# Reading a Helical Binding Site on MraZ, One Side Chain at a Time

D76 is the residue to find first. It is an acid on a helix of the target, with greasy neighbours I75 and L79 close by, so a binder side chain that reaches it must satisfy a negative charge and an oily surface together. The target is MraZ from Alphaproteobacteria, a bacterial transcriptional regulator.

Target sequence: MRLVEAGARRSGGCGMRRGAGARFFGSYTNKIDAKGRLATPAAFRRVLDLASENVIYCLPSTEEPCLECGGADYIDYLLSMIEDLDPYSEKRIALERAMATQMTPVTTDTEGRINLPENLRKHAQLNGQALFAGHIRNFQIWNPDLFEAPLDEAKKIANEAKRSLRNPKETGGAE

The binder is a small helical protein of 79 residues.

Starting binder sequence: MPRRRLTPEERRLRRFVRRFFLRLFAVAHAGKQSGEDVAPELRALVAAAFAKRGDRPAARRALSTVTRIFTIAYGIDLQ

The predicted pose of the binder on its target:
């Protein structure tokens, strides 16, 4: 059993969804064993289990040193996003190529572990530990040393806005 | 920015399109692993999908979106 330090903070609840699909919240850090396997967080596994899914589709992010991962609802989301993009845009073509050639199906075992191929581990610069970050319809896998929590960034922005407040668009933002 | 609720027909199409994508993906992935030319299998899957659900413009557009993903990625004429 490889339990290191789980980010036990739960920020969202599981609930019935009407067309919204899978919901991944919170962040959790787990160790990677010598064979490259790591446990999926129990909270994320519950979301995937409700959808009867034992395959996670992992896509290396083009903008950040992380993996973008999800189940069937994530595939639906990506296809919808592609359909909404301009057919000739570089962004759409890049995403189409990434889905067809870079996305990797990763099967969870009976204990909820996944085995990330070496190319994905190298892309996210994983070394001994991986941080799972919920992103609502999908989740990300990060090297914990490279992850900056969204709450910290939101606090920084809100503090700067308080000093320069002249715009009625501010509303009770994050703390 | 509320997203409107899908009708039962729209949900069925979305699931069909997802399964279509995943079938193409599985064939293409296996072909990459084996080195075998899988263009005939991909073409057969595309033809079957259009025969089954390609009768309406929205469905045809969704199937074409998926087909294009593999056309662009592998440089194969799939239609």
């Amino acid at each position: 059993m490889r339990l290191v330090e789980a980010g036990a903070r739960r920020s969202g609840g599981c609930g019935m969804r009407r067309g919204a699909g899978a919901r991944f919240f919170g962040s959790y850090t787990n160790k990677i064993d010598a064979k490259g396997r790591l446990a999926t967080p129990a909270a994320f596994r519950r979301v995937l289990d409700l959808a009867s899914e034992n395959v996670i589709y992992c896509l290396p992010s083009t903008e950040e040193p992380c993996l973008e991962c999800g189940g069937a609802d994530y595939i639906d989301y990506l296809l919808s996003m592609i359909e909404d993009l301009d057919p000739y845009s570089e962004k759409r073509i890049a995403l189409e190529r990434a889905m067809a050639t870079q996305m990797t199906p990763v099967t969870t075992d009976t204990e909820g572990r996944i085995n990330l191929p070496e190319n994905l581990r190298k892309h996210a610069q994983l070394n001994g530990q991986a941080l799972f970050a919920g992103h609502i319809r999908n989740f990300q896998i990060w090297n914990p040393d490279l992850f900056e929590a969204p709450l910290d960034e939101a606090k920084k922005i809100a503090n700067e806005a308080k000093r320069s407040l002249r715009n009625p668009k501010e509303t009770g933002g994050a703390e | 920015m509320p997203r409107r609720r899908l009708t039962p027909e729209e949900r069925r199409l979305r699931r069909f399109v997802r399964r279509f994508f995943l079938r193409l993906f599985a064939v293409a992935h296996a072909g990459k692993q084996s080195g075998e030319d899988v263009a005939p299998e991909l073409r057969a899957l595309v033809a079957a999908a259009f025969a089954k659900r390609g009768d309406r413009p929205a469905a045809r557009r969704a199937l074409s979106t998926v087909t294009r993903i593999f056309t662009i990625a592998y440089g194969i004429d799939l239609q």

Every structure and every change in binding described here is computed by a model that judges predicted interfaces; nothing is measured.

In the starting model, the binder's helix 1 sets R14 and R18 against target D76, F21 against I75, L79, M99 and M103, L22 against Y57, and F25 against M103 and P105. Its helix 3 lays I69 and F70 near target A100, while R61 pairs with E83 and R68 with E96. Each design below changes the incumbent, meaning the best design so far, and replaces it only if the prediction improves.

## Helix 3 beside L79, E83 and E96

The first design makes two changes on helix 3, T65H and V66M. Predicted affinity falls sharply, and the incumbent stays. Before the changes, T65 rests against target E83 and V66 against L79. Afterwards the model finds no placement it trusts, so the new contacts cannot be read. Both replacements are larger, and crowding is a possible reason, though the pair does not show which change matters.

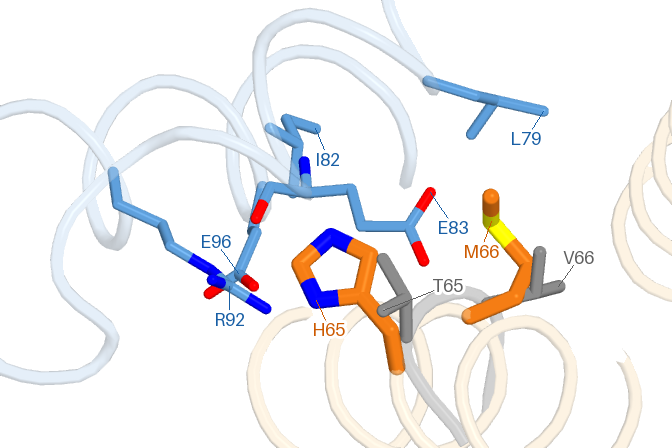
Close-up of T65H and V66M laid onto the earlier design's pose, with the old side chains gray, the new ones orange and target residues L79, I82, E83, R92 and E96 blue. Each close-up shows one of several predicted models, with close polar atoms joined by dashes; some don't hold up in repeat predictions, and the text doesn't count them.

The next design carries R61W and I69E. It falls far behind in the prediction, so neither change is kept. R61 had formed a salt bridge with target E83, and I69 had nestled against I82, E96 and A100. No reliable pose replaces them. The new glutamate probably suits this spot poorly, since it brings a negative charge to an oily patch beside the acid E96, but the loss of R61 may contribute too.

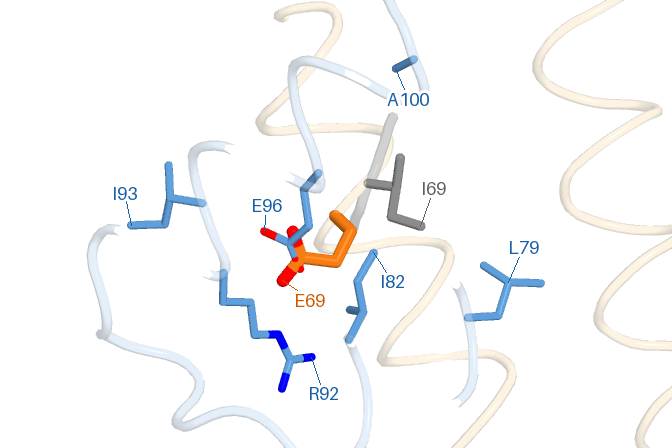
Close-up of I69E laid onto the earlier design's pose, with target residues L79, I82, R92, I93, E96 and A100.

## Helix 1 around M99

Here a single change, F21Y, adds a hydroxyl to an aromatic ring on helix 1. The design outperforms the old one in silico and becomes the incumbent. F21 touches target I75, L79, M99 and M103; Y21 keeps the first three and gains a hydrogen bond to the backbone of M99. That bond likely helps, because tyrosine keeps the ring while adding a polar group. Elsewhere, binder M1 meets target Y77 and R137, and F25 reaches A100.

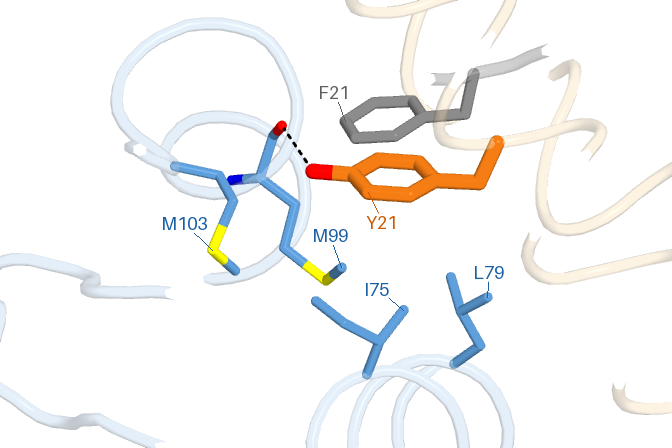
Close-up of F21Y, with target residues I75, L79, M99 and M103.

## Helix 1 against D76

R18Y and R61Q are tried together on the new incumbent. This design is predicted to weaken binding severely and is set aside. R18 had lain along target A72, I75 and D76 with a salt bridge to D76, while R61 bridged E83. The model offers no dependable pose for the replacements. Two positive charges facing acids vanish at once, which may explain the drop, but the pair cannot say how much each contributes.

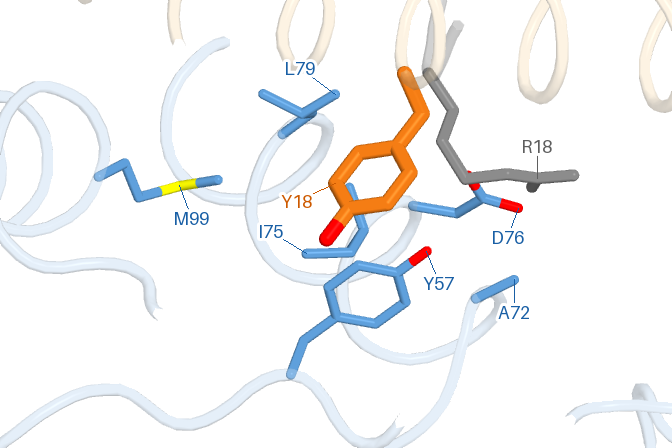
Close-up of R18Y laid onto the earlier design's pose, with target residues Y57, A72, I75, D76, L79 and M99.

R18W then tests position 18 alone. Predicted affinity again falls steeply, and the incumbent keeps its arginine. The same contacts with A72, I75 and D76 are at stake, and once more no trustworthy pose emerges. Tryptophan's bulk is a plausible culprit, as its wide ring system may not fit where a slimmer side chain did.

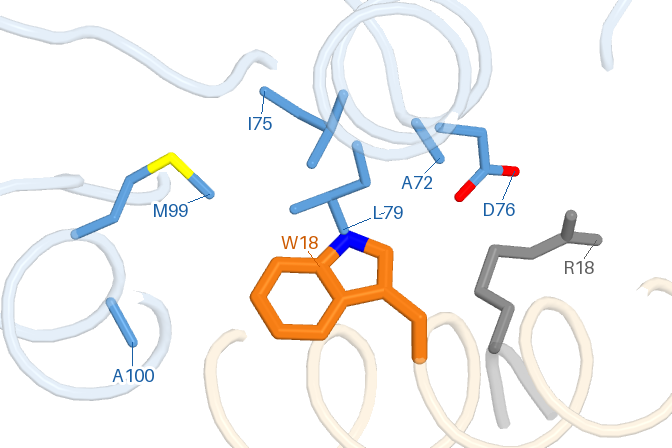
Close-up of R18W, with target residues A72, I75, D76, L79, M99 and A100.

## The far end of helix 3, and back to D76

I72V trims one carbon from a helix 3 side chain. The prediction hardly moves, so I72 remains. Both isoleucine and valine only graze target E96, which fits the flat result: two similar greasy side chains with little contact have little to change. M1 loses its contact with Y77 at no visible cost.

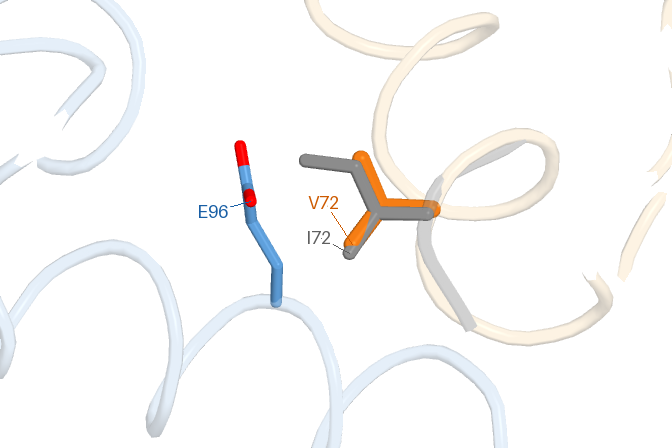
Close-up of I72V, with target residue E96.

The following design combines R18D on helix 1 with R68F on helix 3. It underperforms badly in silico and is dropped. R18 had paired with target D76; R68 had bridged E96, touched P87 and hydrogen-bonded to the P87 backbone, despite sitting near the like-charged target R92. No secure pose remains. An aspartate facing D76 should meet repulsion, and that may be part of the trouble, though R68F is not separated from it.

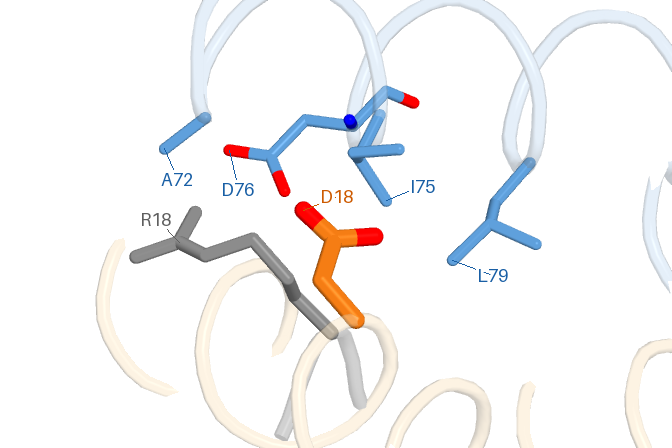
Close-up of R18D laid onto the earlier design's pose, with target residues A72, I75, D76 and L79.

## From M103 to P87

F25L, on helix 1, arrives together with A73G, on helix 3. The design comes out ahead in the prediction, and both changes carry forward. F25 had met target A100 and M103; L25 meets M103 and P105. Residue 73 makes only slight contact before and after, near A100 and T101, with R97 added. The binder also shifts, K32 gains a hydrogen bond to the T101 backbone, I72 now rests on E96, and M1 leaves Y77 and R137. With so much moving together, the contacts do not show which change earns the gain.

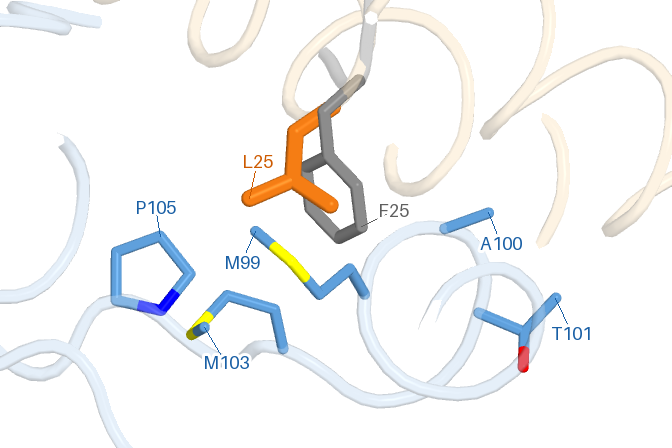
Close-up of F25L, with target residues M99, A100, T101, M103 and P105.

Next come R68E, a reversal of charge, and I72T, both on helix 3. The design is predicted to bind about as well as the incumbent, which stays. R68 gives up its bridge to target E96 and its contacts with P87, including the backbone hydrogen bond. E68 instead bridges target R92, while lying near the like-charged E96. T72 touches I93 and E96 and hydrogen-bonds to E96. The level result probably reflects a trade, since this part of the target offers both charges.

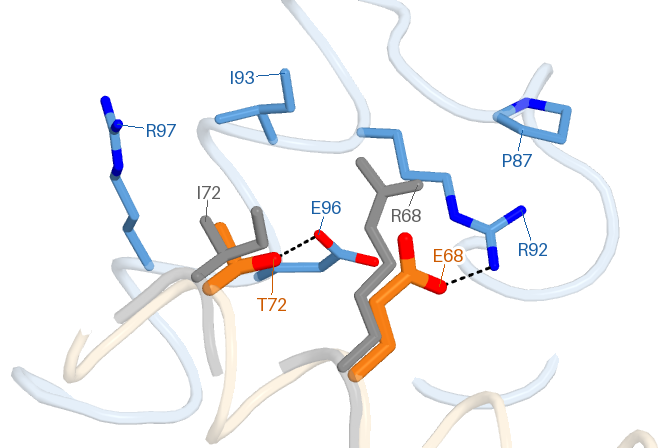
Close-up of R68E and I72T, with target residues P87, R92, I93, E96 and R97.

L25D and R68Y are paired in the design after that. Predicted affinity drops heavily, and neither change survives. L25 had sat against target M103 and P105, and R68 had its usual contacts with P87 and E96; the variant gives no pose worth reading. Aspartate is a poor match for the oily M103 and P105, a likely part of the problem, but the tyrosine could matter as well.

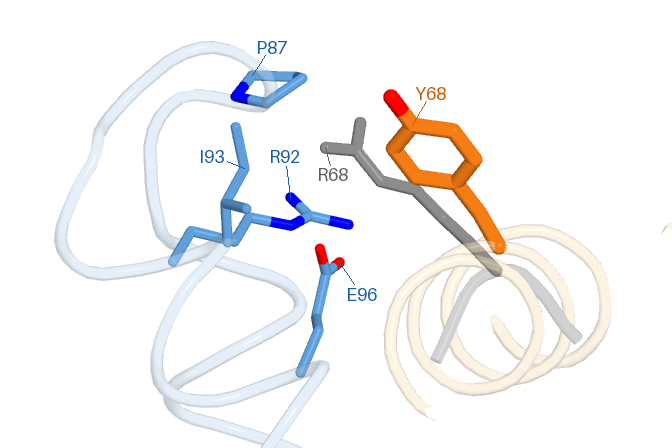
Close-up of R68Y laid onto the earlier design's pose, with target residues P87, R92, I93 and E96.

## Helix 3 over A100

F70V changes one aromatic side chain to a small aliphatic one. It falls far behind the incumbent in silico, so F70 stays. Phenylalanine lies against target A100, whereas valine only grazes it. Contacts shift around it: L25 reaches A100 but leaves P105, I72 touches R97, I69 loses I82, and K32 loses its hydrogen bond to the T101 backbone. Valine is probably too small to fill the space the ring occupied.

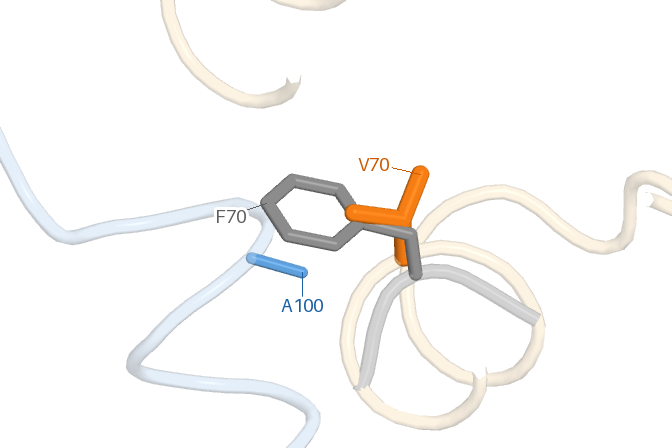
Close-up of F70V, with target residue A100.

## Both helices at once

R3K and Y21K place two lysines on the binder. The predicted loss is large, and the incumbent is unchanged. R3 had bridged target D84, and Y21 had touched I75, L79, M99 and M103 while hydrogen-bonding to the M99 backbone. No pose is secure enough to show what the lysines do. R3K at least keeps its positive charge; Y21K puts a charge among oily residues, which makes it the likelier source of harm, though not a proven one.

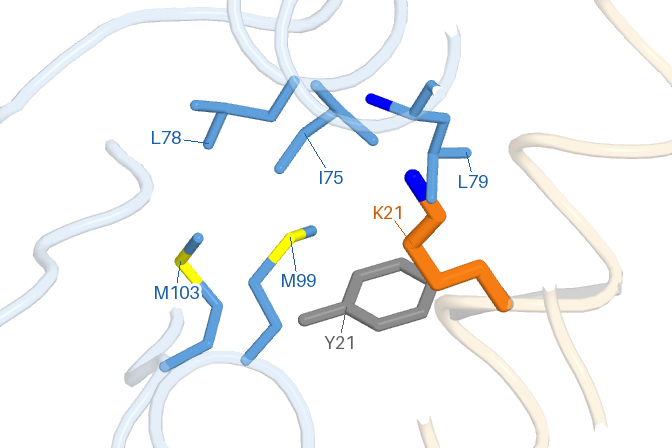
Close-up of Y21K laid onto the earlier design's pose, with target residues I75, L78, L79, M99 and M103.

H29I and R68L each swap a polar side chain for a greasy one. This design is predicted to bind far more weakly and is not kept. H29 had hydrogen-bonded to the M103 backbone, and R68 to the P87 backbone while bridging E96. In the shifted pose neither new residue holds a lasting contact, and T65 and V66 come away from I82, E83 and L79. Losing polar partners on both helices may be what loosens the fit.

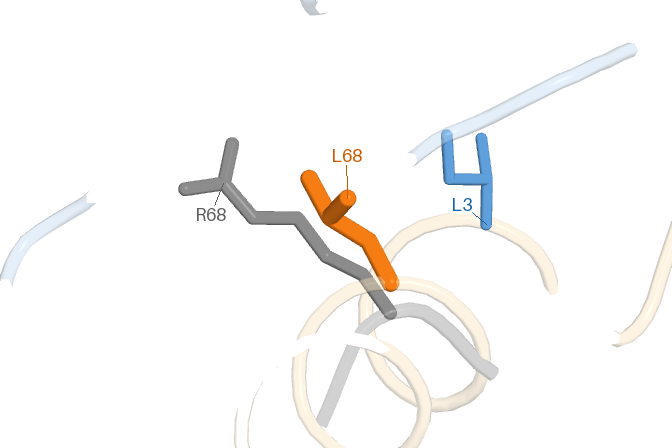
Close-up of R68L, with the old binder laid onto the new pose and target residue L3 drawn.

Y21M and I69R come next, one on each helix. The pair lags far behind in the prediction, leaving the incumbent in place. Y21 had its ring and hydrogen bond at M99; I69 had lain against I82, E96, M99 and A100. The model settles on no convincing pose. Arginine brings charge into a largely oily patch, a probable burden, but methionine also gives up the tyrosine's ring and hydroxyl.

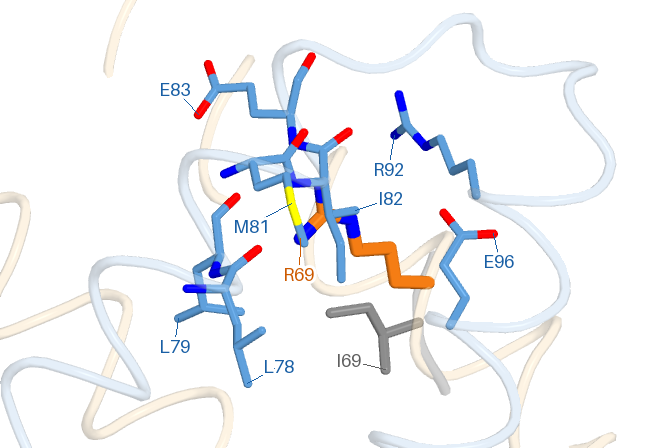
Close-up of I69R laid onto the earlier design's pose, with target residues L78, L79, M81, I82, E83, R92 and E96.

## D76 once more

R18I removes the charge at position 18 without adding an aromatic ring. The design matches the incumbent in the prediction, and R18 is retained. I18 still touches target I75 and D76, though it loses A72 and the salt bridge. Nearby, R14 now forms a salt bridge with D76, which may compensate for the missing charge.

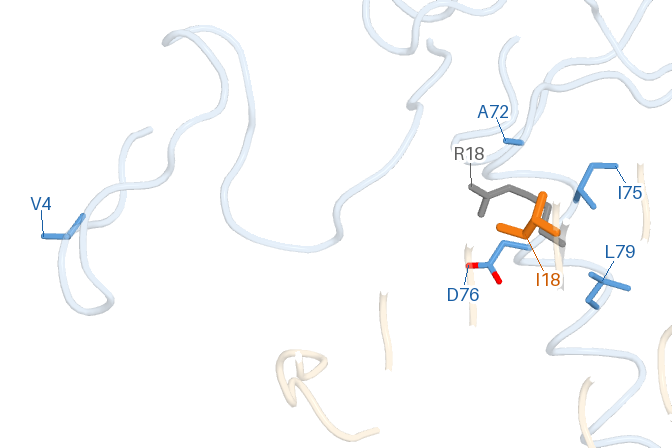
Close-up of R18I, with target residues V4, A72, I75, D76 and L79.

## From A100 to Y57 and P105

T65H returns, this time with F70L. Predicted affinity falls markedly, and both changes are discarded. H65 keeps its contact with I82, gives up E83 and hydrogen-bonds to E96, yet L70 has no stable contact where F70 had met A100. K32 also loses its hydrogen bond to the T101 backbone, and V66 leaves L79. The missing aromatic ring at position 70 is a reasonable suspect, with T65H not excluded.

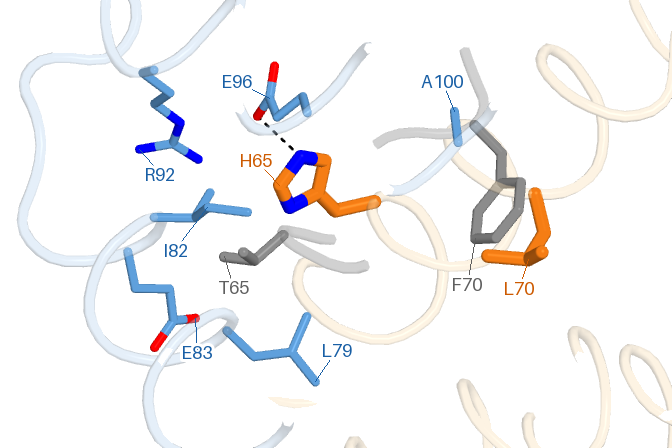
Close-up of T65H and F70L, with target residues L79, I82, E83, R92, E96 and A100.

L22V and A26H alter two neighbouring turns of helix 1. The design neither gains nor loses appreciably in silico, so the incumbent stands. V22 still rests on target Y57, as L22 did, and H26 gains contact with P105 where A26 had no steady partner. L25 also reaches Y57, while T65 loses I82. The swap from leucine to valine keeps a greasy side chain against Y57, which may be why little changes.

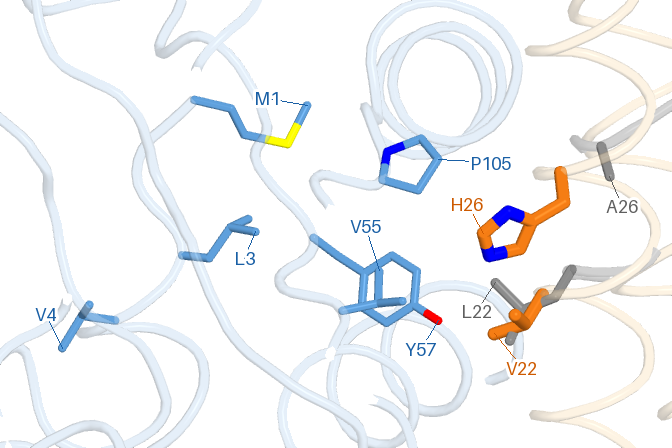
Close-up of L22V and A26H, with target residues M1, L3, V4, V55, Y57 and P105.

## The best design

The overall best is the incumbent carrying F21Y, F25L and A73G. It is predicted to bind far more strongly than the starting design, and its modelled interface is confident.

Final binder sequence: MPRRRLTPEERRLRRFVRRFYLRLLAVAHAGKQSGEDVAPELRALVAAAFAKRGDRPAARRALSTVTRIFTIGYGIDLQ

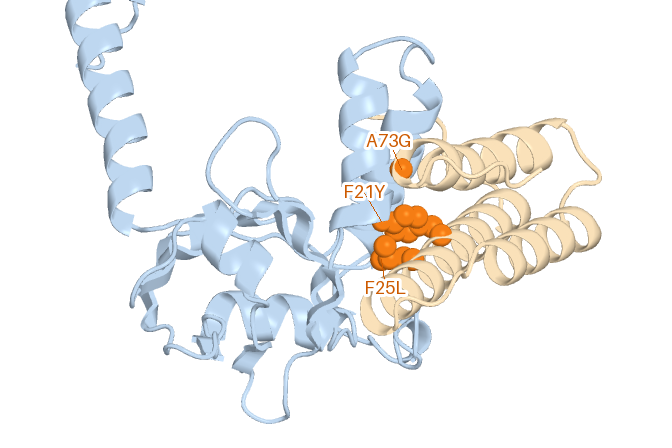
The whole final complex, with the target pale blue, the binder pale orange and the side chains that differ from the start shown as orange spheres.

## What this target wants from a binder

The predictions favor an aromatic side chain with a polar tip at binder position 21, where tyrosine meets I75, L79, M99 and M103 and bonds to the M99 backbone. Lysine and methionine there appear only in losing pairs. Position 70 favors phenylalanine against A100: valine alone costs a great deal, and leucine does no better in company with T65H.

Near D76, position 18 accepts arginine or isoleucine but not tryptophan; tyrosine and aspartate also fail, though only alongside other changes. At position 69, a greasy side chain looks safest by I82, M99 and A100, as both charged replacements sit in failing pairs. Leucine at 25 suits M103 and P105 in the best design, but its benefit is not separated from that of A73G.

Position 68 seems to want a charge that can pair with E96 or R92. Arginine serves, glutamate holds level alongside I72T, and the uncharged replacements all fall in losing pairs. Positions 22 and 72 look more forgiving of small changes. Above all, the predictions advise against placing charge in the oily patches, or shrinking the ring that covers A100.